The target is a DinB-like domain-containing protein from Bacteroidota, and the sequence used here may cover only one of its domains.

Target sequence: MQRLDQSEQYTLAVADAMPEKEYGFRPTGEVWSFGELMHHIAYGIRWWEANYIRKTETPWDPPPAKKGKKALMEELRKAYADLRQTAGSAKAEAGFHSTLDHVTHHRGQATVQLRLKGIVPPEYMY

The site centres on a helical stretch of the target from D101 to K117. It continues along the loop that follows, out to Y126, and takes in part of a second loop between F25 and V31. It mixes charged, aromatic and aliphatic side chains.

The binder is an 86-residue minibinder that begins without a reliably predicted position on the target.

Starting sequence: SEYDNIPANFTPGEIGEVFHAAALDVDNPAKREVYAAVFRRFRESAPGYSPEKLAEVRRLMRAAVARYPERSRAAARLYGLEPFVQ

Predicted complex (target, then binder):
């Protein structure tokens, strides 16, 4: 539970640090925009939880990314709320950690994008 | 492109997380330019870090090496970070 709380706090802080007008920022044409990256994180939490914790064999079929900072931050909050609901199962520990590892990968990419826009990322919470 | 205004005040946890991401992306050349820009700014800033801050950066980057040895060492070579992972 501590890793889940820390992951949520930092992910939302990173998402909040990017101004609304910059959610469309794309460092190069071959990488996601910041908003697309936030959507990928949120959908990935849900998909990873379904496949590696609940083991429901859910196909990778993301809906179109929502636009706007407010909608994307709410999507992130909902993804973490659903993960928290499942995290009460101790038997799913390995799937829980792999879910948060996927978040860590893409959140590192998000902090790179903040830096590229001249924004100091929030202080990392251990 | 225009990566001239990257701030220099990195935290150890941030650098550790960015290095983790870079290691997992080491075989993706499309992302190389953006990681290189951030790590160049980090390398420029690191000589001014306290010994305690440098030790924490090394600890966190070595944790990524323990988890992903081959990709982390490749990323360290690619971005000039070998001094921090040895």
């Amino acid at each position: 539970m501590q890793r889940l709380d820390q992951s949520e706090q930092y992910t939302l802080a990173v998402a909040d640090a990017m101004p609304e007008k910059e959610y469309g920022f794309r460092p190069t044409g071959e990488v996601w925009s910041f908003g697309e990256l936030m959507h990928h994180i949120a959908y990935g939490i849900r998909w990873w939880e379904a496949n590696y914790i609940r083991k429901t064999e859910t196909p990778w079929d993301p809906p179109p990314a929502k636009k706007g900072k407010k909608a994307l931050m709410e999507e992130l909050r909902k993804a973490y709320a659903d993960l928290r609901q499942t995290a009460g199962s101790a038997k799913a520990e390995a799937g829980f950690h792999s879910t948060l590892d996927h978040v860590t990968h893409h959140r590192g990419q998000a902090t790179v994008q903040l830096r590229l826009k001249g924004i100091v990322p929030p202080e990392y919470m251990y | 492109s225009e990566y001239d205004n990257i701030p220099a005040n990195f935290t150890p946890g941030e650098i550790g997380e960015v290095f983790h991401a870079a290691a997992l992306d080491v075989d993706n050349p499309a992302k190389r330019e953006v990681y290189a820009a951030v790590f160049r700014r980090f390398r420029e800033s690191a000589p001014g870090y306290s010994p305690e801050k440098l030790a924490e950066v090394r600890r966190l980057m070595r944790a990524a090496v323990a988890r992903y040895p081959e990709r982390s060492r490749a990323a360290a070579r690619l971005y000039g970070l070998e001094p921090f992972v040895q």

Each candidate is made from the parent, the best design so far, and compared with it. Every gain, loss or tie described here is a computational estimate, and the structures too are computed rather than measured.

## Candidate 1: D4->E

The substitution lengthens an acidic side chain in the binder's N-terminal loop by one methylene. With the parent's placement uncertain, D4 has no assignable partner. The candidate ranks level with the parent and is not kept. E4 makes no consistent contact with the target.

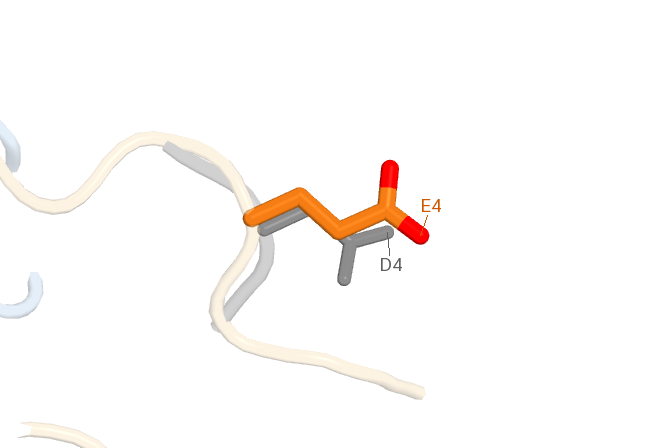
Binder substitution D4->E, with the old side chain gray and the new one orange; target residues, blue in these close-ups, are too distant to appear here. Only one of the repeated predictions is pictured each time, with dashes for its possible hydrogen bonds; the text goes by what most predictions agree on, which may be fewer bonds.

## Candidate 2: I6->W

Binder I6, in the same loop and likewise without defined contacts, becomes a bulky aromatic residue. This design underperforms in silico. Its placement remains uncertain, so contacts cannot explain the decline.

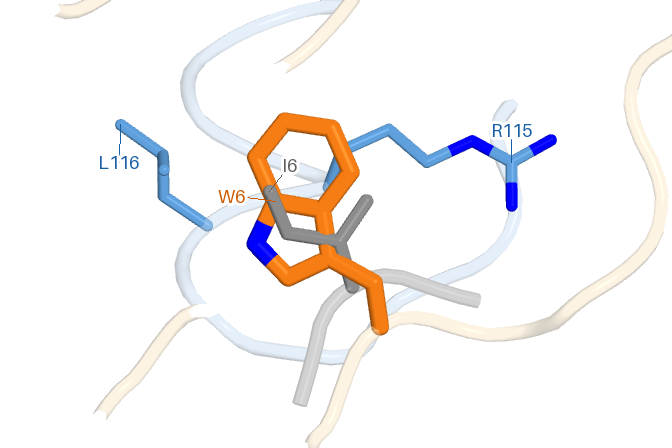
Binder substitution I6->W beside target R115 and L116.

## Candidate 3: N9->D

The amide of binder loop residue N9, whose partners are also undefined, becomes a carboxylate of similar size. The ranking is essentially unchanged. The added charge does not settle the binder onto the target, and the starting design remains the parent.

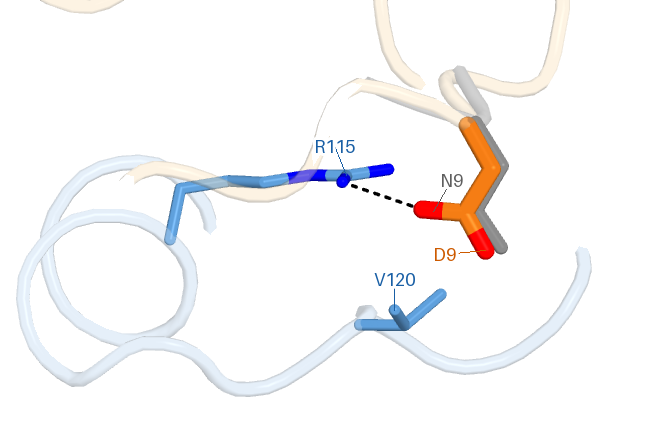
Binder substitution N9->D with target R115 and V120.

## Candidate 4: N5->H

An imidazole ring replaces the amide of binder N5, another loop residue with no assignable contacts. The candidate outperforms the parent by a wide margin in silico and takes its place.

The binder now has a defined position, although H5 only grazes target R115 and G118. So light a contact hardly explains the gain. Histidine may instead favor a loop shape that lets its neighbours engage.

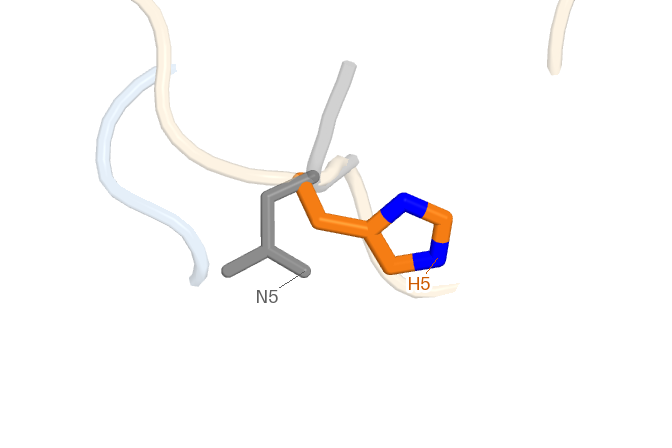
Binder substitution N5->H, with no target residue near enough to draw.

## Candidate 5: T11->S

Binder T11 lies in the loop just before helix 1 and rests against target E123. Serine keeps its hydroxyl but drops its methyl group. The result ranks lower.

S11 only brushes target Y124. Binder Y3 leaves target F25 and P27, and binder D4 loses a backbone hydrogen bond with target L116, while binder H5 gains a bond to that residue's backbone. The smaller side chain may let the loop shift.

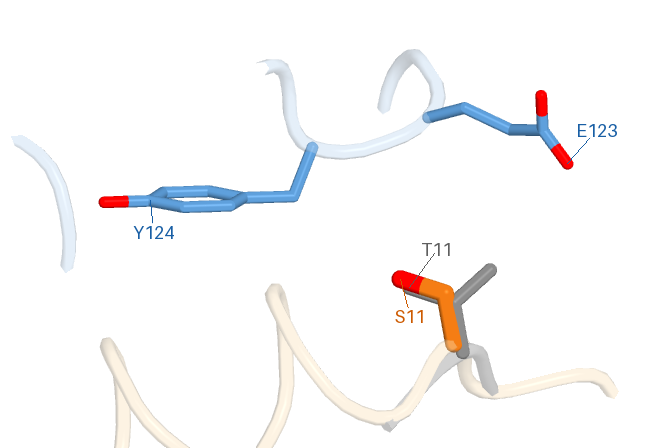
Binder substitution T11->S near target E123 and Y124.

## Candidate 6: I6->L

In the current parent, binder I6 lies against target R115 and L116. Leucine has the same volume but branches one carbon farther from the backbone. The candidate ranks far lower, and the binder can no longer be placed reliably. Since tryptophan also does worse here, the position probably depends on isoleucine's shape as well as its hydrophobicity.

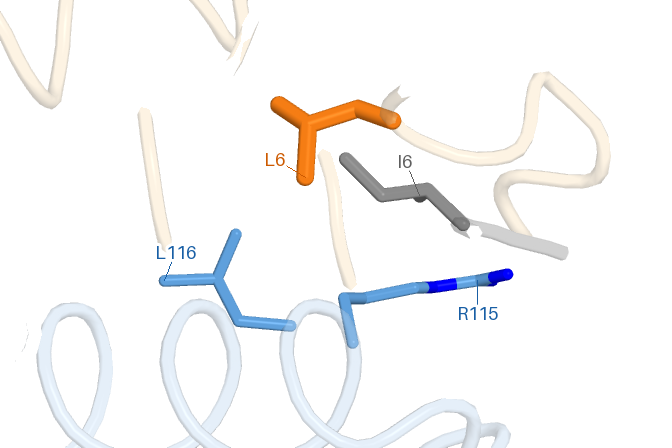
Binder substitution I6->L with target R115 and L116.

## Candidate 7: R71->T

R71, in binder helix 4, has no persistent target contact. With threonine there, the design underperforms in silico. T71 has no such contact either, so the interface offers no explanation. A beta-branched residue may simply suit the helix less well than arginine.

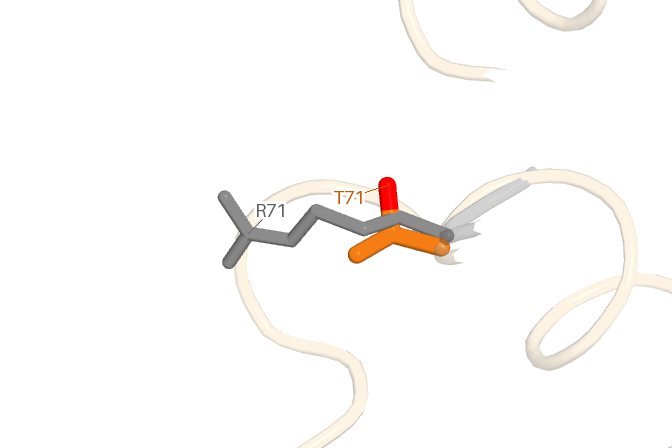
Binder substitution R71->T, with no target residue within drawing range.

## Candidate 8: T11->H

Binder T11, which touches target E123, now becomes histidine. This candidate ranks far higher and becomes the parent, carrying both H5 and H11.

H11 reaches across target E123, Y124 and Y126, and binder E56 in helix 3 gains a hydrogen bond to target Y126. The flat ring probably covers this tyrosine-bearing loop in a way that threonine and serine cannot. Binder Y3 gives up target F25 and P27, and binder D4 its backbone bond with target L116. Candidate 5 shows the same losses, so they need not lower a ranking by themselves.

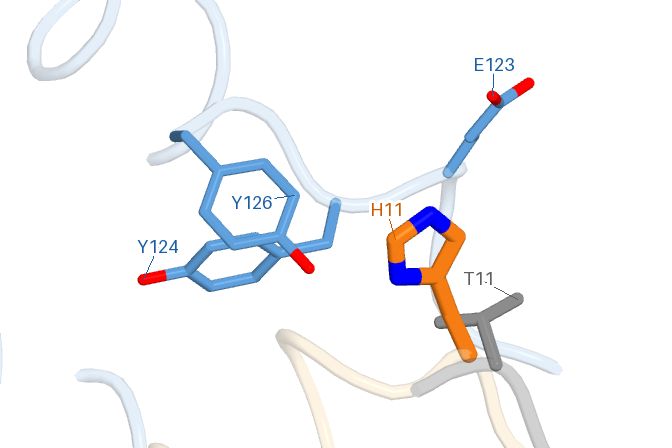
Binder substitution T11->H alongside target E123, Y124 and Y126.

## Candidate 9: E14->Q

E14, in binder helix 1, forms a salt bridge with target R115 and touches target P121. Glutamine keeps the shape and removes the charge. In silico, the design underperforms heavily.

Q14 still touches target P121, and it hydrogen bonds to target R115 and the backbone of P121 and P122. Binder H20 gains contact with target T104, while the backbone of binder G13 loses its hydrogen bond to target Y126. Neutral hydrogen bonds apparently cannot replace the charge pairing with arginine.

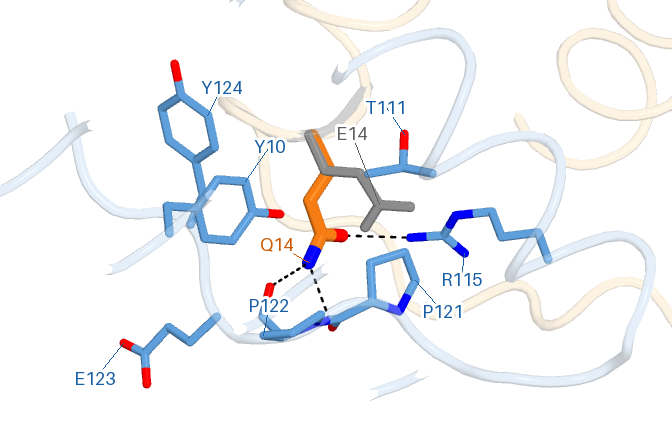
Binder substitution E14->Q among target Y10, T111, R115 and P121 through Y124.

## Candidate 10: E2->P

Binder E2, near the N-terminus and without a steady partner, changes to proline. The candidate ranks about even with the parent, which stays. P2 makes only glancing contact with target L116, suggesting that this position contributes little.

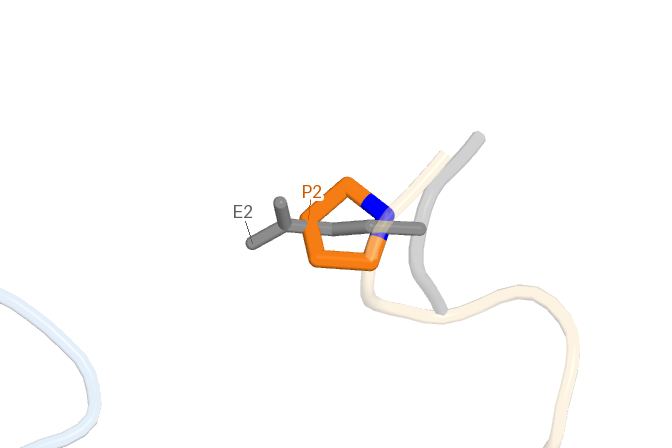
Binder substitution E2->P, with no target residue close enough to show.

## Candidate 11: V34->Y

V34, in binder helix 2, sits against a hydrophobic patch formed by target P27, V112 and L116. The tyrosine variant ranks lower. Y34 keeps these partners and adds target T28 and V31, so wider contact does not guarantee a better design. The large, polar-tipped ring may fit the patch less comfortably than valine.

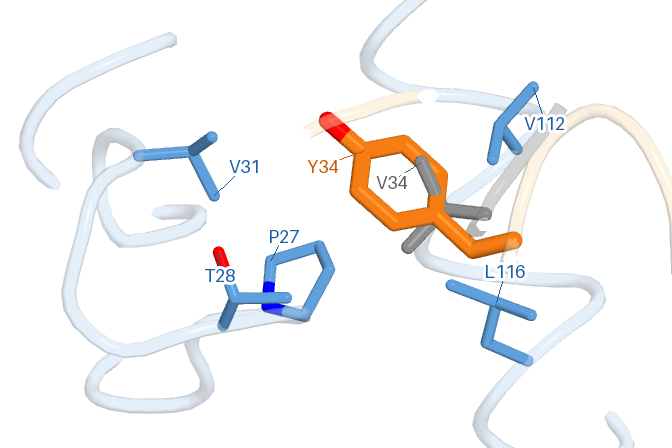
Binder substitution V34->Y with target P27, T28, V31, V112 and L116.

## Candidate 12: L60->F

Binder L60, in helix 3, touches target Y126 and is exchanged for phenylalanine. The ranking holds steady, and the substitution is not carried forward.

F60 contacts both target Y124 and Y126, and binder H20 meets target T104. However, binder G13 and E56 lose their hydrogen bonds to target Y126. The gains and losses plausibly cancel.

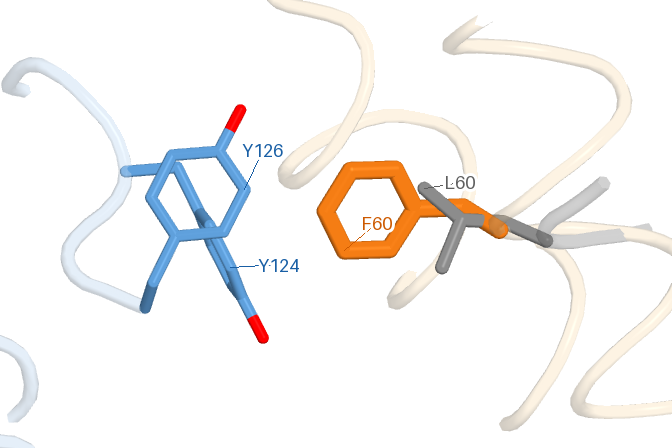
Binder substitution L60->F next to target Y124 and Y126.

## Candidate 13: H11->T/A64->V

Binder H11, which spans target E123, Y124 and Y126, reverts to threonine. Binder A64, in helix 3 with no regular target contact, becomes valine. Together they rank far below the parent.

T11 merely skims target R115 and E123, and V64 finds no partner. Binder G13 loses its bond to target Y126, though binder H20 gains target T104. Candidate 8 isolates the difference between threonine and histidine, so the reversion is the likely cause; the effect of valine is unknown.

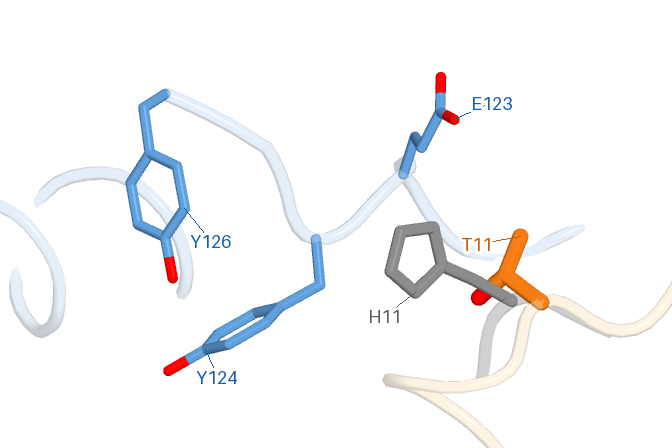
Binder substitution H11->T with target E123, Y124 and Y126.

## Candidate 14: F10->H

Binder loop residue F10 lies against target R115, and histidine offers a smaller, more polar ring. This design underperforms markedly in silico.

H10 still touches target R115, but target Y126 loses both its hydrogen bond with binder G13 and its contact with binder L60. Phenylalanine may help hold the surrounding binder structure in position.

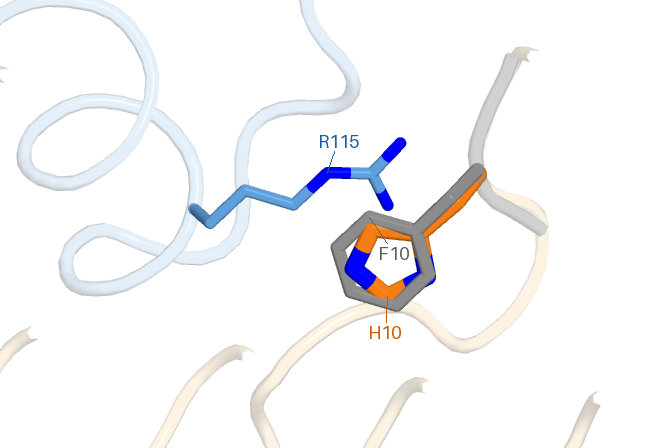
Binder substitution F10->H beside target R115.

## Candidate 15: Y3->I/F10->D

Two binder loop aromatics change: Y3, which touches target L116, and F10, which touches target R115. The candidate ranks much lower.

I3 has only marginal contact with target L116, and D10 does not engage target R115 despite its opposite charge. The backbone of binder N9 also loses its hydrogen bond to that arginine. A new salt bridge from binder E2 to target K117 and a contact from binder E14 to target T111 do not compensate. Candidate 14 makes the loss of F10 a plausible contributor, but neither substitution is tested alone.

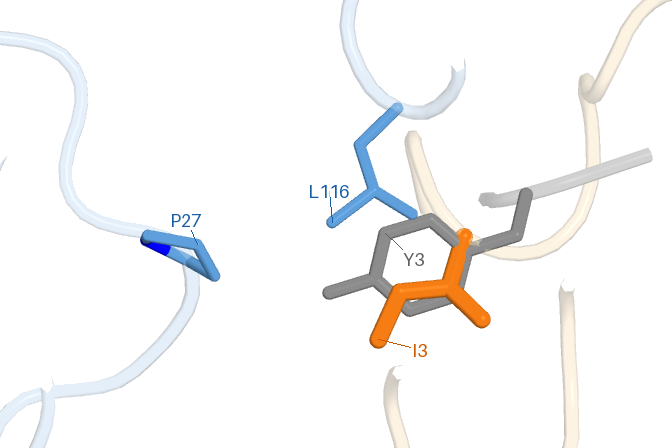
Binder substitution Y3->I near target P27 and L116.

## Candidate 16: D4->E/A21->S

Binder D4 has no lasting contact in this parent, while A21, in binder helix 1, rests against target H105 and G108. The pair outperforms the parent in silico, and both substitutions are carried forward.

E4 lies along target L116 and K117, forming a backbone-to-backbone hydrogen bond with the first and a salt bridge with the second. S21 stays against target G108 and hydrogen bonds to the backbone of target H105. Binder Y3 regains target F25 and P27, while binder D25 loses a hydrogen bond to target H105.

Glutamate's longer reach and serine's hydroxyl could each help. D4->E alone is neutral in candidate 1, but that parent has no settled placement, so the credit cannot be divided.

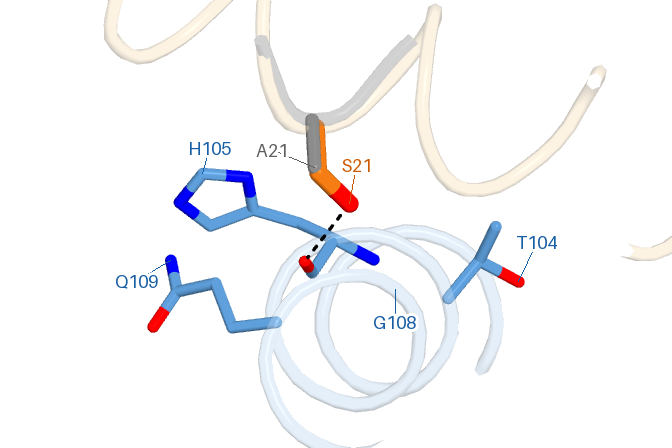
Binder substitution A21->S with target T104, H105, G108 and Q109.

## Candidate 17: G13->Y

G13, early in binder helix 1, hydrogen bonds through its backbone to target Y126. With tyrosine in its place, the design ranks far lower.

Y13 touches target Y124 and Y126, but the backbone bond is gone. Binder H11 and E56 also lose target Y126, and binder V18 leaves target G108. The ring probably crowds a spot where glycine allows a close approach.

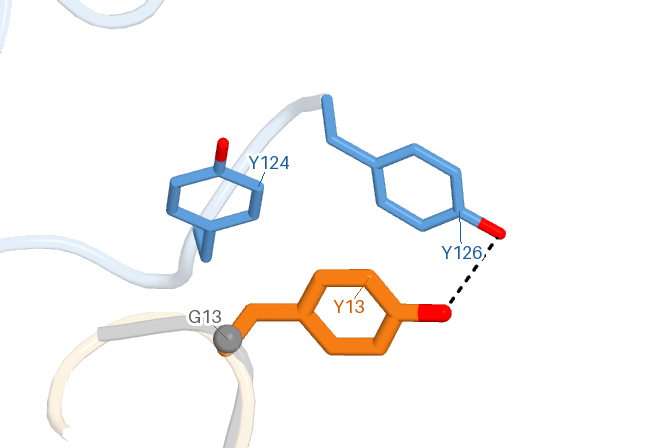
Binder substitution G13->Y beside target Y124 and Y126.

## Candidate 18: H11->T/A64->Q

Threonine again replaces binder H11, the partner of target E123, Y124 and Y126, and the unengaged binder A64 becomes glutamine. The combination underperforms strongly in silico.

T11 scarcely reaches target Y124, and Q64 makes no consistent contact. Binder G13 and E56 lose their bonds to target Y126, and binder V18 loses target G108. Binder H20 gains target T104 and H105, and binder D25 bonds to the latter. As in candidate 13, losing histidine is the likeliest explanation.

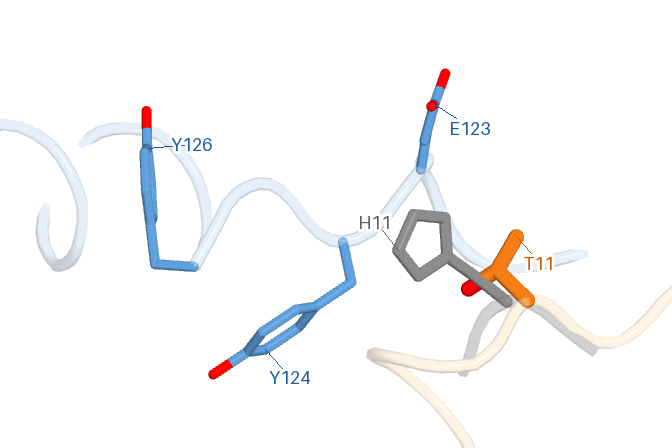
Binder substitution H11->T near target E123, Y124 and Y126.

## Candidate 19: G13->W

Tryptophan replaces binder G13, whose backbone bonds to target Y126. The candidate ranks lower and is set aside.

W13 touches target Y124 and lacks that bond. Binder H11 loses both target tyrosines and instead hydrogen bonds to the backbone of target P121. Binder V18 leaves target G108, while binder H20 and S21 gain contact with target T104 and H105, respectively. As with tyrosine, bulk here seems to displace H11, although the penalty is smaller.

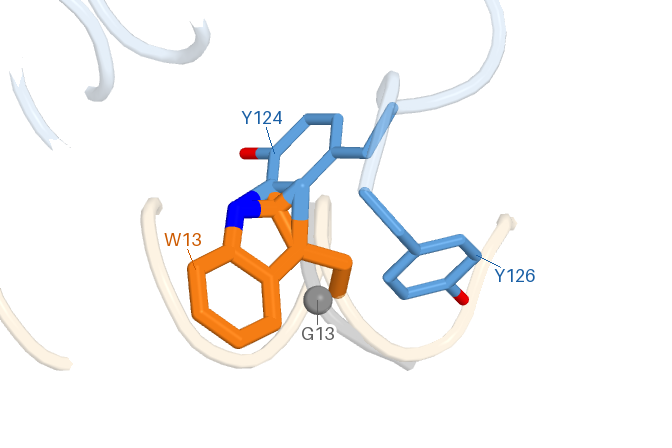
Binder substitution G13->W with target Y124 and Y126.

## The resulting design

Candidate 16 is the best overall, carrying D4->E/N5->H/T11->H/A21->S. It ranks far higher than the start, and its interface is predicted with confidence.

Final sequence: SEYEHIPANFHPGEIGEVFHSAALDVDNPAKREVYAAVFRRFRESAPGYSPEKLAEVRRLMRAAVARYPERSRAAARLYGLEPFVQ

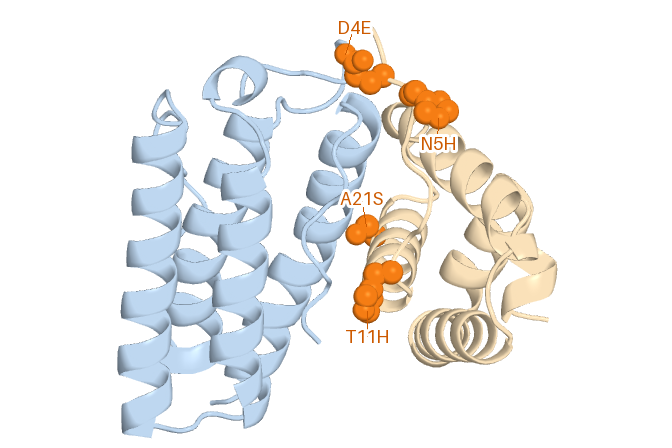
The whole final complex, with the target pale blue, the binder pale orange and the side chains that differ from the start as orange spheres.

## What this target wants from a binder

The predictions favor a binder that surrounds target R115 and L116 with both charge and nonpolar surface. Binder E14 supplies the acid for the arginine, flanked by a beta-branched I6, an aromatic F10 and backbone hydrogen bonds from P7 and N9. Histidine is favored at binder position 5, though its contacts do not show why. At target E123, Y124 and Y126, the preferred arrangement is histidine at binder position 11 with glycine at 13, while position 60 accepts leucine or phenylalanine.

Along the target helix, the model places binder V18, V34, Y35 and V38 around target V112. It also pairs binder E17 with target R107, binder R67 with target D101, and binder D25 with target Q109. Of these binder positions only 34 is tested, and there the compact residue is preferred. Binder E4 and S21 are favored as a pair, reaching target K117 and the backbone of target H105.

The predictions argue against neutralizing binder E14, reshaping I6, making F10 polar, shrinking H11, or putting large aromatic rings at positions 13 and 34. Added contacts often accompany a lower ranking, so a substitution is best judged by what it displaces as well as by what it touches.